# Changing a minibinder around a target tyrosine

A tyrosine sits on a strand of our target, a small secreted protein from the leotiomyceta fungi, with neighboring strands, loops and a helix completing the site. A 73-residue minibinder lies across this surface, using its second and third helices.

Target: MYFSKNTIFALVASVGLVSAALPKANEYQSHDCSGNLNYGHHAFDLHMVTMDDSSHSVYQAGTGWYLFEGKTGNGGRCEGEILGTVISGTSNCLDLDNTFPGKRIRCLCNPLIGANTNGINSCQYA

Starting binder: SKEVRKAFYKTQEEKFKKAKSKNEAYDILFRDLNELARKNGFSQELANAMFQRGLRIIRRIFDGEPEDEDEEQ

Co-folded model of the target and the binder:
């Protein structure tokens, strides 16, 4: 049987399913994700992760992140300036102290995880 | 390409003007930039540059900061 009624299945798969590696934000005391894991974070619904003060790098993966200068505050959302972004489908080590000169990455958040009806779940309170 | 980026910023600006808050604008930028970057294969460096410009547009609209587009023309 050829793919007459299912011929579009490959095209549906190609319409940009955002299916990346499981979200991950593994913290290390080194600046290059070497040595022993400091704190491990990975889950399919990993929305927001605050970096411990003793961590100096993070190995990230998944559907992308905003990178924040402030830790989670009261109510559990990232605070401070958005320093940059990591696009979906990448995996790499980030140096928390030296990626943005003079500023430290303290919180990672993906506003699309656990999203409302518009596919958005804000990383910060208004 | 330069044309793709210019169209992106114009469309983003229109969406940001309709956003109910600065945080809603940040969320829109995240979704749309990630979609564009995936679709066009943008590097992390380019994505960050586009994000920074998107942030400047948001700040102009919500905080009244100077417009950056005049400096790139």
């Amino acid at each position: 049987m050829y793919f007459s009624k299912n011929t579009i299945f490959a095209l549906v798969a190609s319409v940009g399913l955002v299916s990346a590696a499981l979200p991950k934000a593994n913290e290390y005391q080194s600046h290059d994700c070497s040595g022993n894991l400091n704190y491990g974070h990975h889950a399919f619904d990993l929305h927001m992760v605050t970096m411990d003060d003793s961590s100096h790098s993070v190995y990230q993966a998944g559907t992308g992140w905003y990178l924040f200068e402030g830790k989670t505050g009261n109510g559990g959302r990232c605070e401070g300036e958005i320093l940059g972004t990591v696009i979906s489908g990448t995996s790499n080590c980030l140096d928390l102290d030296n990626t943005f000169p003079g500023k430290r990455i303290r919180c990672l958040c993906n506003p699309l995880i656990g999203a409302n009806t518009n596919g958005i779940n804000s990383c910060q309170y208004a | 390409s330069k044309e793709v980026r210019k169209a992106f910023y114009k469309t983003q600006e229109e969406k940001f003007k309709k956003a109910k808050s600065k945080n809603e604008a940040y969320d829109i930028l995240f979704r749309d930039l990630n979609e564009l970057a995936r679709k066009n294969g943008f590097s992390q460096e380019l994505a960050n540059a586009m994000f920074q410009r998107g942030l400047r547009i948001i700040r102009r609209i919500f905080d009244g900061e100077p417009e950056d587009e005049d400096e790139e023309q």

The structures and binding effects here are all computed, and only experiments could confirm them. Each mutant is compared with the parent sequence, the best binder up to that point.

## F30I

Can isoleucine stand in for phenylalanine? The binder's F30, on helix 2, touches the target's G64, W65, Y66, P111 and L112 and forms a backbone hydrogen bond with Y66. The change is predicted to be deleterious. I30 reaches only Y66 and T85, and the binder's N48 loses its bond to T85. A short, branched side chain probably cannot cover what the flat ring does.

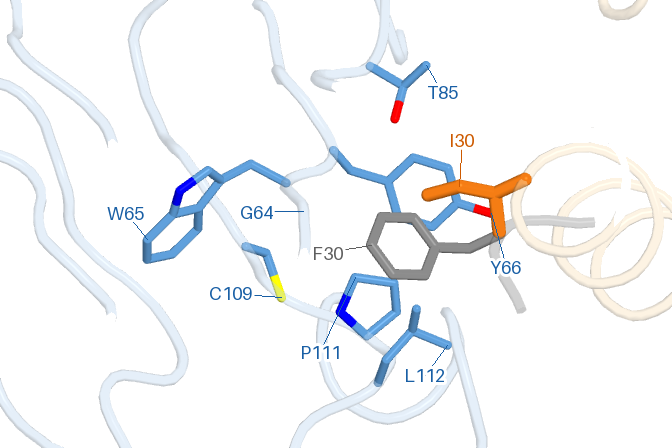
F30I near G64, W65, Y66 and P111, with the old side chain gray, the new one orange and target residues blue. The close-ups each come from a single predicted structure, whose polar contacts are dashed; the text goes by what most predictions agree on, which may be fewer bonds.

## D27N

What happens when an acid becomes an amide? D27, on the binder's helix 2, rests against the target's I120 and hydrogen-bonds to S122. With asparagine, predicted binding is much weaker. The mutant cannot be placed reliably on the target. Since the side chains are similar in size, the charge or hydrogen-bonding pattern may be what matters.

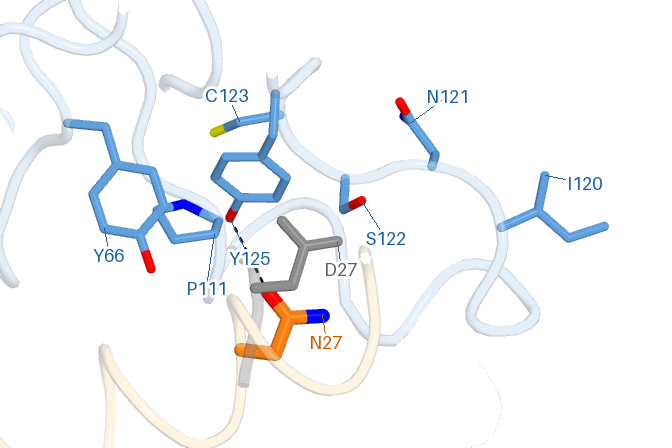
D27N beside the target's Y66, I120 and S122.

## R31F

How does a ring compare with arginine? The binder's R31, also on helix 2, touches the target's L112. Phenylalanine is predicted to be beneficial. F31 contacts both P111 and L112, while the binder's F30 gives up L112 and D27 gains a backbone hydrogen bond with Y66. This nonpolar loop patch likely suits a ring better than a charged group. R31F joins the parent sequence.

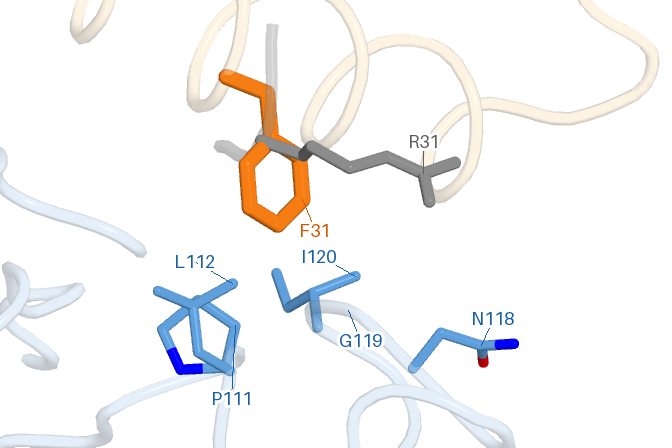
R31F beside the target's P111 and L112.

## F30L

What does leucine do at position 30? The binder's F30 now touches the target's W65, Y66, T85 and P111. The change is predicted to be severely damaging. L30 misses W65, the binder's F31 loses P111 and L112, and D27 loses its backbone bond with Y66. Despite a new contact between the binder's L55 and the target's I82, removing the ring appears to unsettle its neighbors.

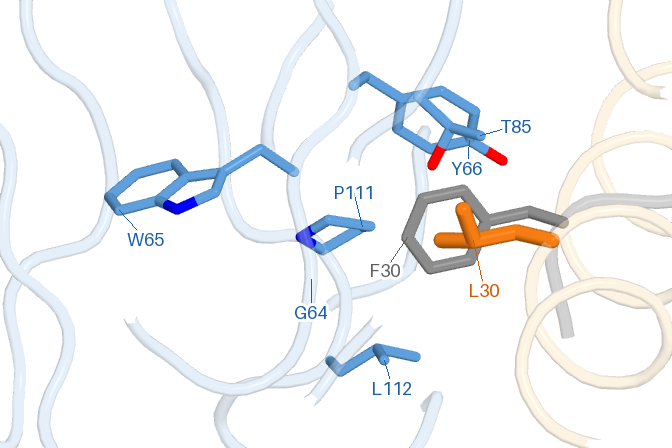
F30L near the target's W65, Y66, T85 and P111.

## L29A

Does the leucine next door matter? L29, on the binder's helix 2, has no lasting contact with the target. Alanine is predicted to be neutral. It makes no regular contact either, which may explain the indifference. The parent sequence keeps L29.

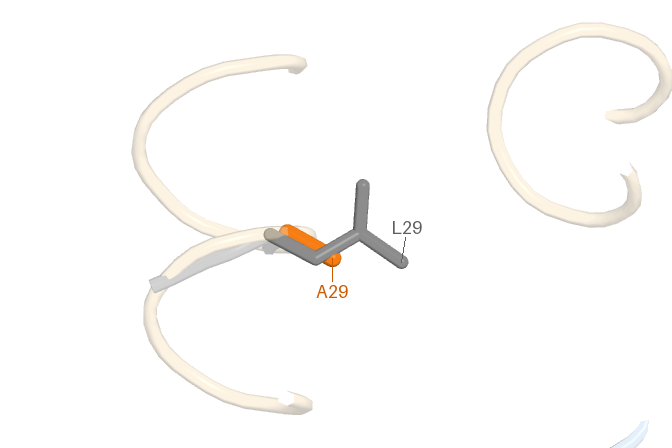
L29A, with no target residue close enough to draw.

## Y26W

How does a larger ring fare at position 26? The binder's Y26, on helix 2, lies against the target's I82 and I120 and makes a backbone hydrogen bond with Y66. Predicted binding is far weaker with tryptophan. W26 retains I82 and the bond but loses I120, and the binder's N23 stops bonding to the target's Q124. The bulkier ring may fit poorly between the isoleucines.

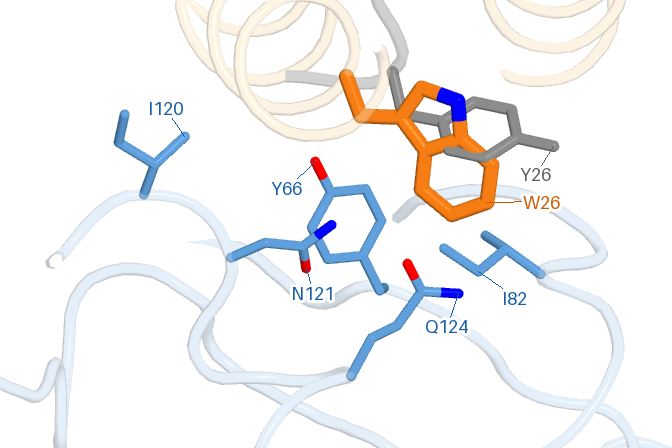
Y26W among the target's Y66, I82 and I120.

## F30I alongside F31

Does isoleucine behave differently with F31 beside it? The binder's F30 again starts out touching the target's W65, Y66, T85 and P111. This time the change is predicted to be strongly deleterious. No dependable bound arrangement emerges, suggesting that the neighboring ring cannot cover for the missing one.

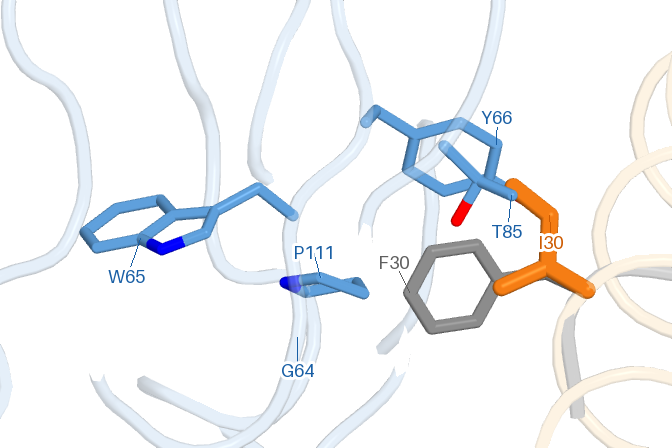
F30I laid onto the earlier design's pose, near the target's W65, Y66 and P111.

## N34T

What about threonine farther along helix 2? The binder's N34 leans on the target's S88. The change is predicted to be tolerated. T34 only grazes I87 and S88, so this contact may contribute little. N34 stays.

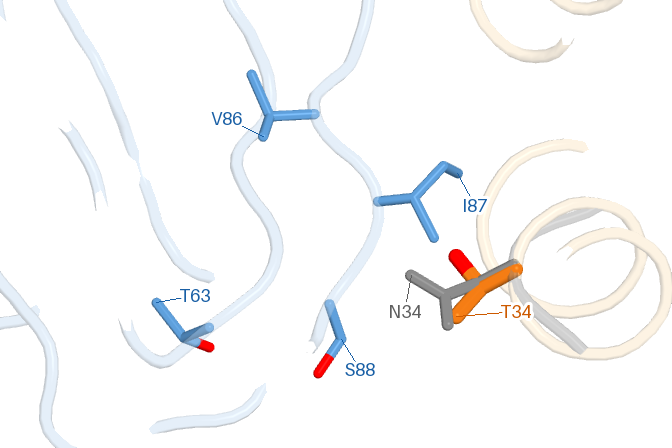
N34T beside the target's I87 and S88.

## D27T

Can a hydroxyl do the work of a carboxylate? The binder's D27 now hydrogen-bonds with the target's Y66, including through the backbone, touches G119 and I120, and bonds to the I120 backbone. Threonine is predicted to be highly damaging. As with asparagine, the binder's placement becomes uncertain. Polarity alone seems insufficient, and this network probably depends on aspartate's charge and geometry.

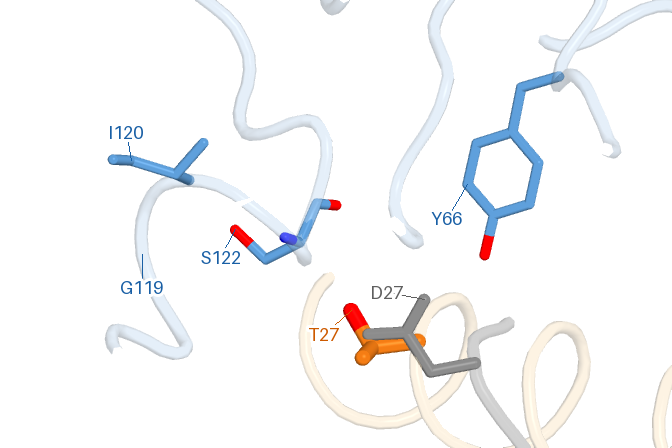
D27T near the target's Y66, G119 and I120.

## K18A

What does alanine do on helix 1? The binder's K18 makes no persistent contact with the target. The change is predicted to be advantageous. A18 also stays clear, though the binder's N34 gains a hydrogen bond to the target's T85. Any effect is presumably indirect, and the contacts do not really explain it. K18A is carried forward.

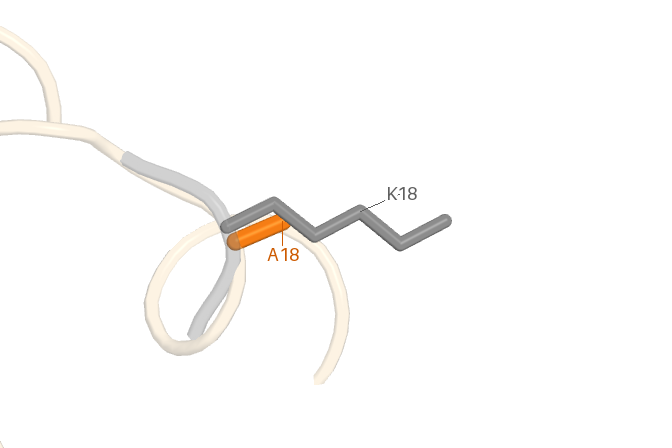
K18A, with no target residue near enough to show.

## D27N and F30N

What follows from putting asparagine at both positions? The binder's D27 engages the target's Y66, G119 and I120, while F30 covers G64, W65, Y66, T85 and P111. Predicted binding is much weaker. The mutant has no trustworthy position on the target. D27N was already costly alone, so the share due to F30N is unknown.

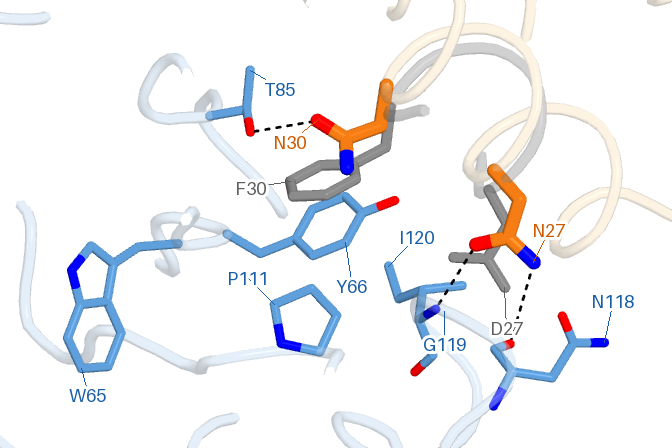
D27N and F30N near the target's W65, Y66, P111 and I120.

## N23L and Q52T

How do changes on both contacting helices combine? The binder's N23, on helix 2, touches the target's I120 and hydrogen-bonds to N121, while Q52, on helix 3, bonds to the L83 backbone. The pair is predicted to be strongly deleterious. L23 touches I120 and A126 but has no side-chain bonding group, and the shorter T52 just brushes L83. Either lost hydrogen bond could be responsible.

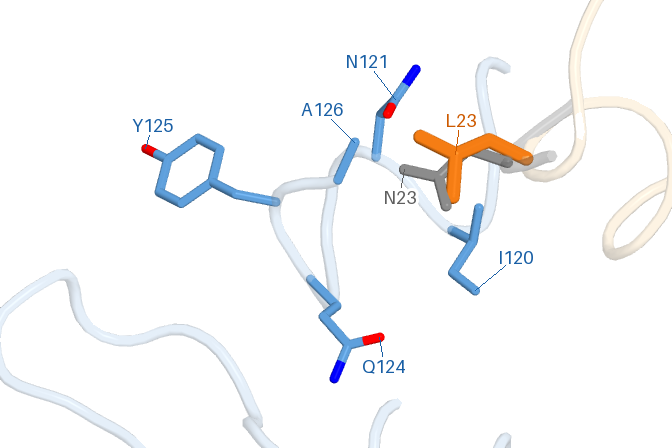
N23L beside the target's I120, N121 and A126.

## E72Q

Does a charge in the binder's tail count? E72 sits in a loop without sustained target contact. Predicted binding is essentially unchanged with glutamine. Q72 is equally detached, which fits the result, and the parent sequence keeps E72.

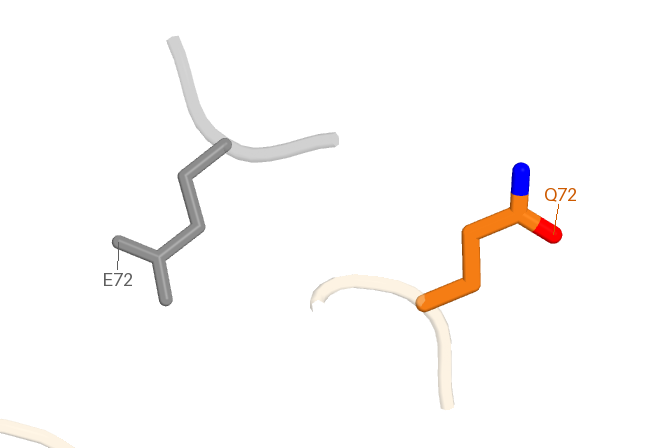
E72Q, with the old binder laid onto the new pose and no target residue close enough to draw.

## E45A and N48Q

What comes of trimming one helix 3 residue and lengthening another? The binder's E45 has no regular target contact, while N48 hydrogen-bonds to the target's T85 backbone and touches F100. Together, the changes give stronger predicted binding.

A45 stays off the target, and Q48 keeps the same partners. The binder's Y26 now rests against Y66 and N34 against I87, while F30 and N34 lose T85. The longer amide may let the binder settle differently, or alanine may favor the helix, but neither change is tested alone. Both enter the parent sequence.

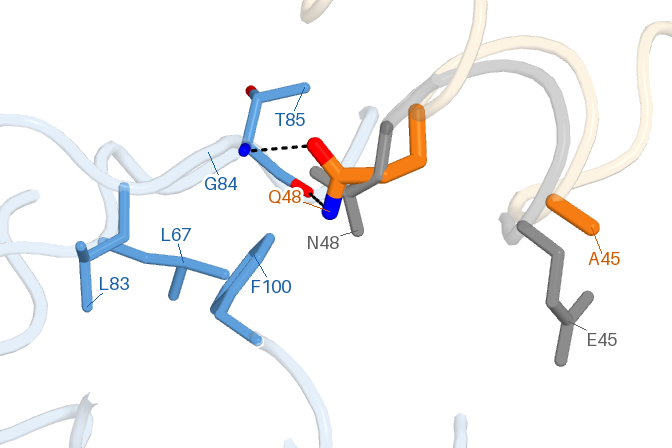
N48Q and E45A, with the target's G84, T85 and F100.

## F30L and Q52R

How does leucine at 30 fare with arginine at 52? The binder's F30 touches the target's G64, W65, Y66 and P111, and Q52 bonds to the L83 backbone. The combination is predicted to be very damaging.

R52 keeps that bond and adds F100, but L30 trades G64 and W65 for T85. The binder also loses N23's bond to Q124, Y26's nonpolar contact with Y66 and D27's backbone bond with Y66. F30L is the likelier cause given its earlier result, though arginine's effect is not isolated.

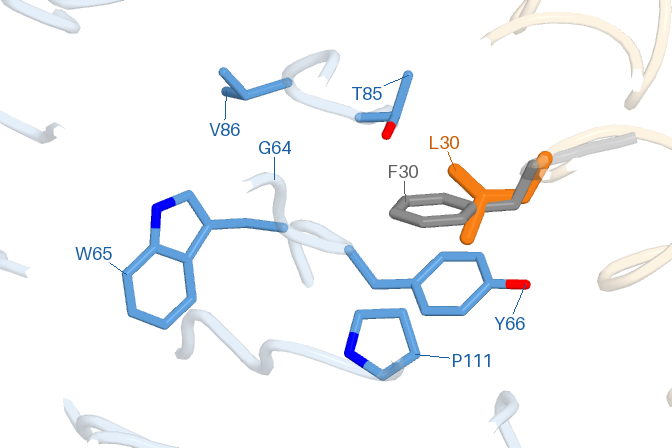
F30L near the target's G64, W65, Y66 and P111.

## F30W and F51Y

What if both phenylalanines become other aromatics? The binder's F30 covers the target's G64, W65, Y66 and P111, while F51, on helix 3, meets Y66, I82, G84 and T85. Predicted binding is weaker.

W30 loses W65 but gains L112 and a hydrogen bond to T85, and the binder's R59 bonds to the I82 backbone. Both Y51 and the binder's Y26 stop resting against Y66. Looser packing around that tyrosine may outweigh the new bonds, although neither change can be singled out.

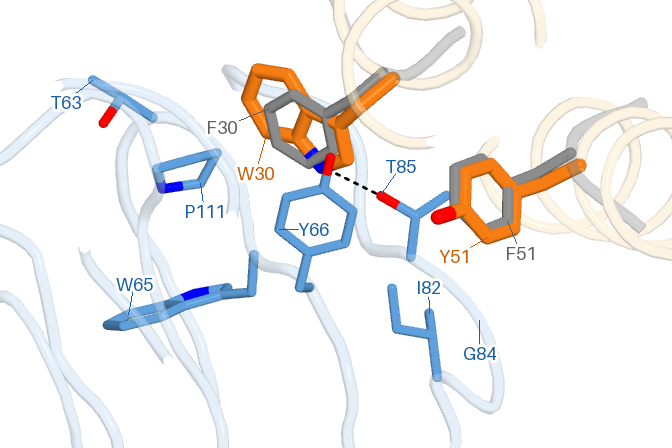
F30W and F51Y around the target's W65, Y66, I82 and T85.

## Q44Y

How does tyrosine compare with glutamine on helix 3? The binder's Q44 hydrogen-bonds to the backbone of the target's T85 and I87 and touches V86. The change is predicted to be highly deleterious.

Y44 contacts V86, N92 and L94 but makes neither bond. The binder's F30 gains T85 and L33 gains I87, while Y26 loses its nonpolar contact with Y66. An amide can both donate and accept hydrogen bonds along an exposed backbone, and extra packing apparently cannot replace that.

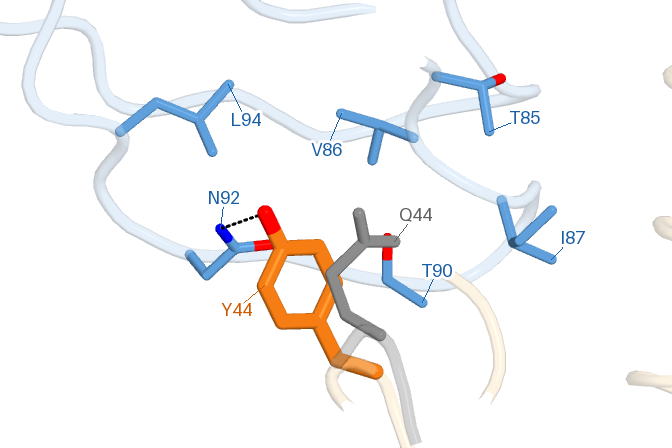
Q44Y beside the target's T85, V86, I87 and N92.

## F31Y and L55F

What do an added hydroxyl and an added ring do together? The binder's F31 lies against the target's P111 and L112, while L55, on helix 3, only skims I82 and L83. Predicted binding is far weaker.

Y31 retains only L112, and F55 meets I82 and G84. The binder's F30 trades W65 for T85, Y26 stops resting against Y66, and D27 loses its backbone bond there. Either the hydroxyl or the added bulk could be shifting helix 2.

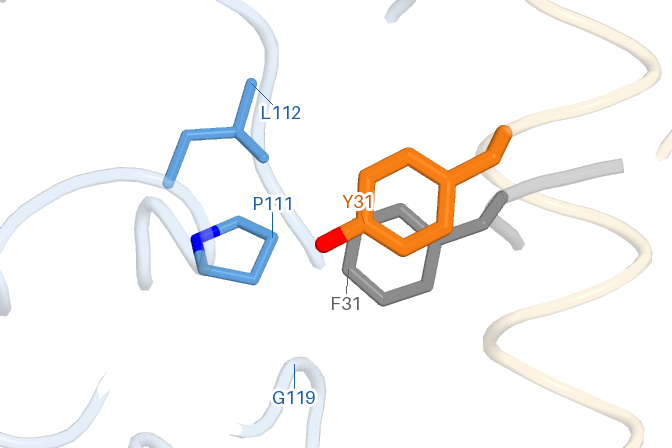
F31Y beside the target's P111 and L112.

## What this target wants

The best design carries K18A, R31F, E45A and N48Q. Its predicted binding is much stronger than the starting binder's, and its interface is modelled with confidence.

Final binder: SKEVRKAFYKTQEEKFKAAKSKNEAYDILFFDLNELARKNGFSQALAQAMFQRGLRIIRRIFDGEPEDEDEEQ

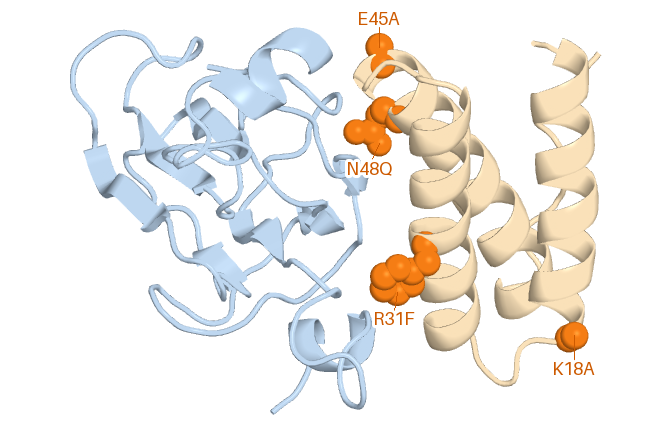
The final complex, with the target pale blue, the binder pale orange and side chains that differ from the start as orange spheres.

The predictions favor surrounding the target's Y66 with the binder's Y26, F30 and F51. Position 30 prefers phenylalanine, since isoleucine and leucine both fall short, and position 26 prefers tyrosine to tryptophan. Beside them, the binder's position 27 calls for aspartate, bonding to Y66 and the I120 backbone, and position 31 favors phenylalanine over arginine against P111 and L112.

Along the target's stretch from L83 to I87, the favored design offers amides to the backbone through the binder's Q44, Q48 and Q52, with the clearest evidence for Q44. The binder's N23 bonds to N121 and Q124, though it is never changed alone, and its R59 forms an untested salt bridge with the target's E81. Binder positions 29, 34 and 72 accept the changes tried, while alanine at 18 is favored for unclear reasons.

The predictions argue against removing the ring at binder position 30, neutralizing D27, enlarging Y26 or trading Q44's hydrogen bonds for bulk. New contacts elsewhere are not expected to make up for those losses.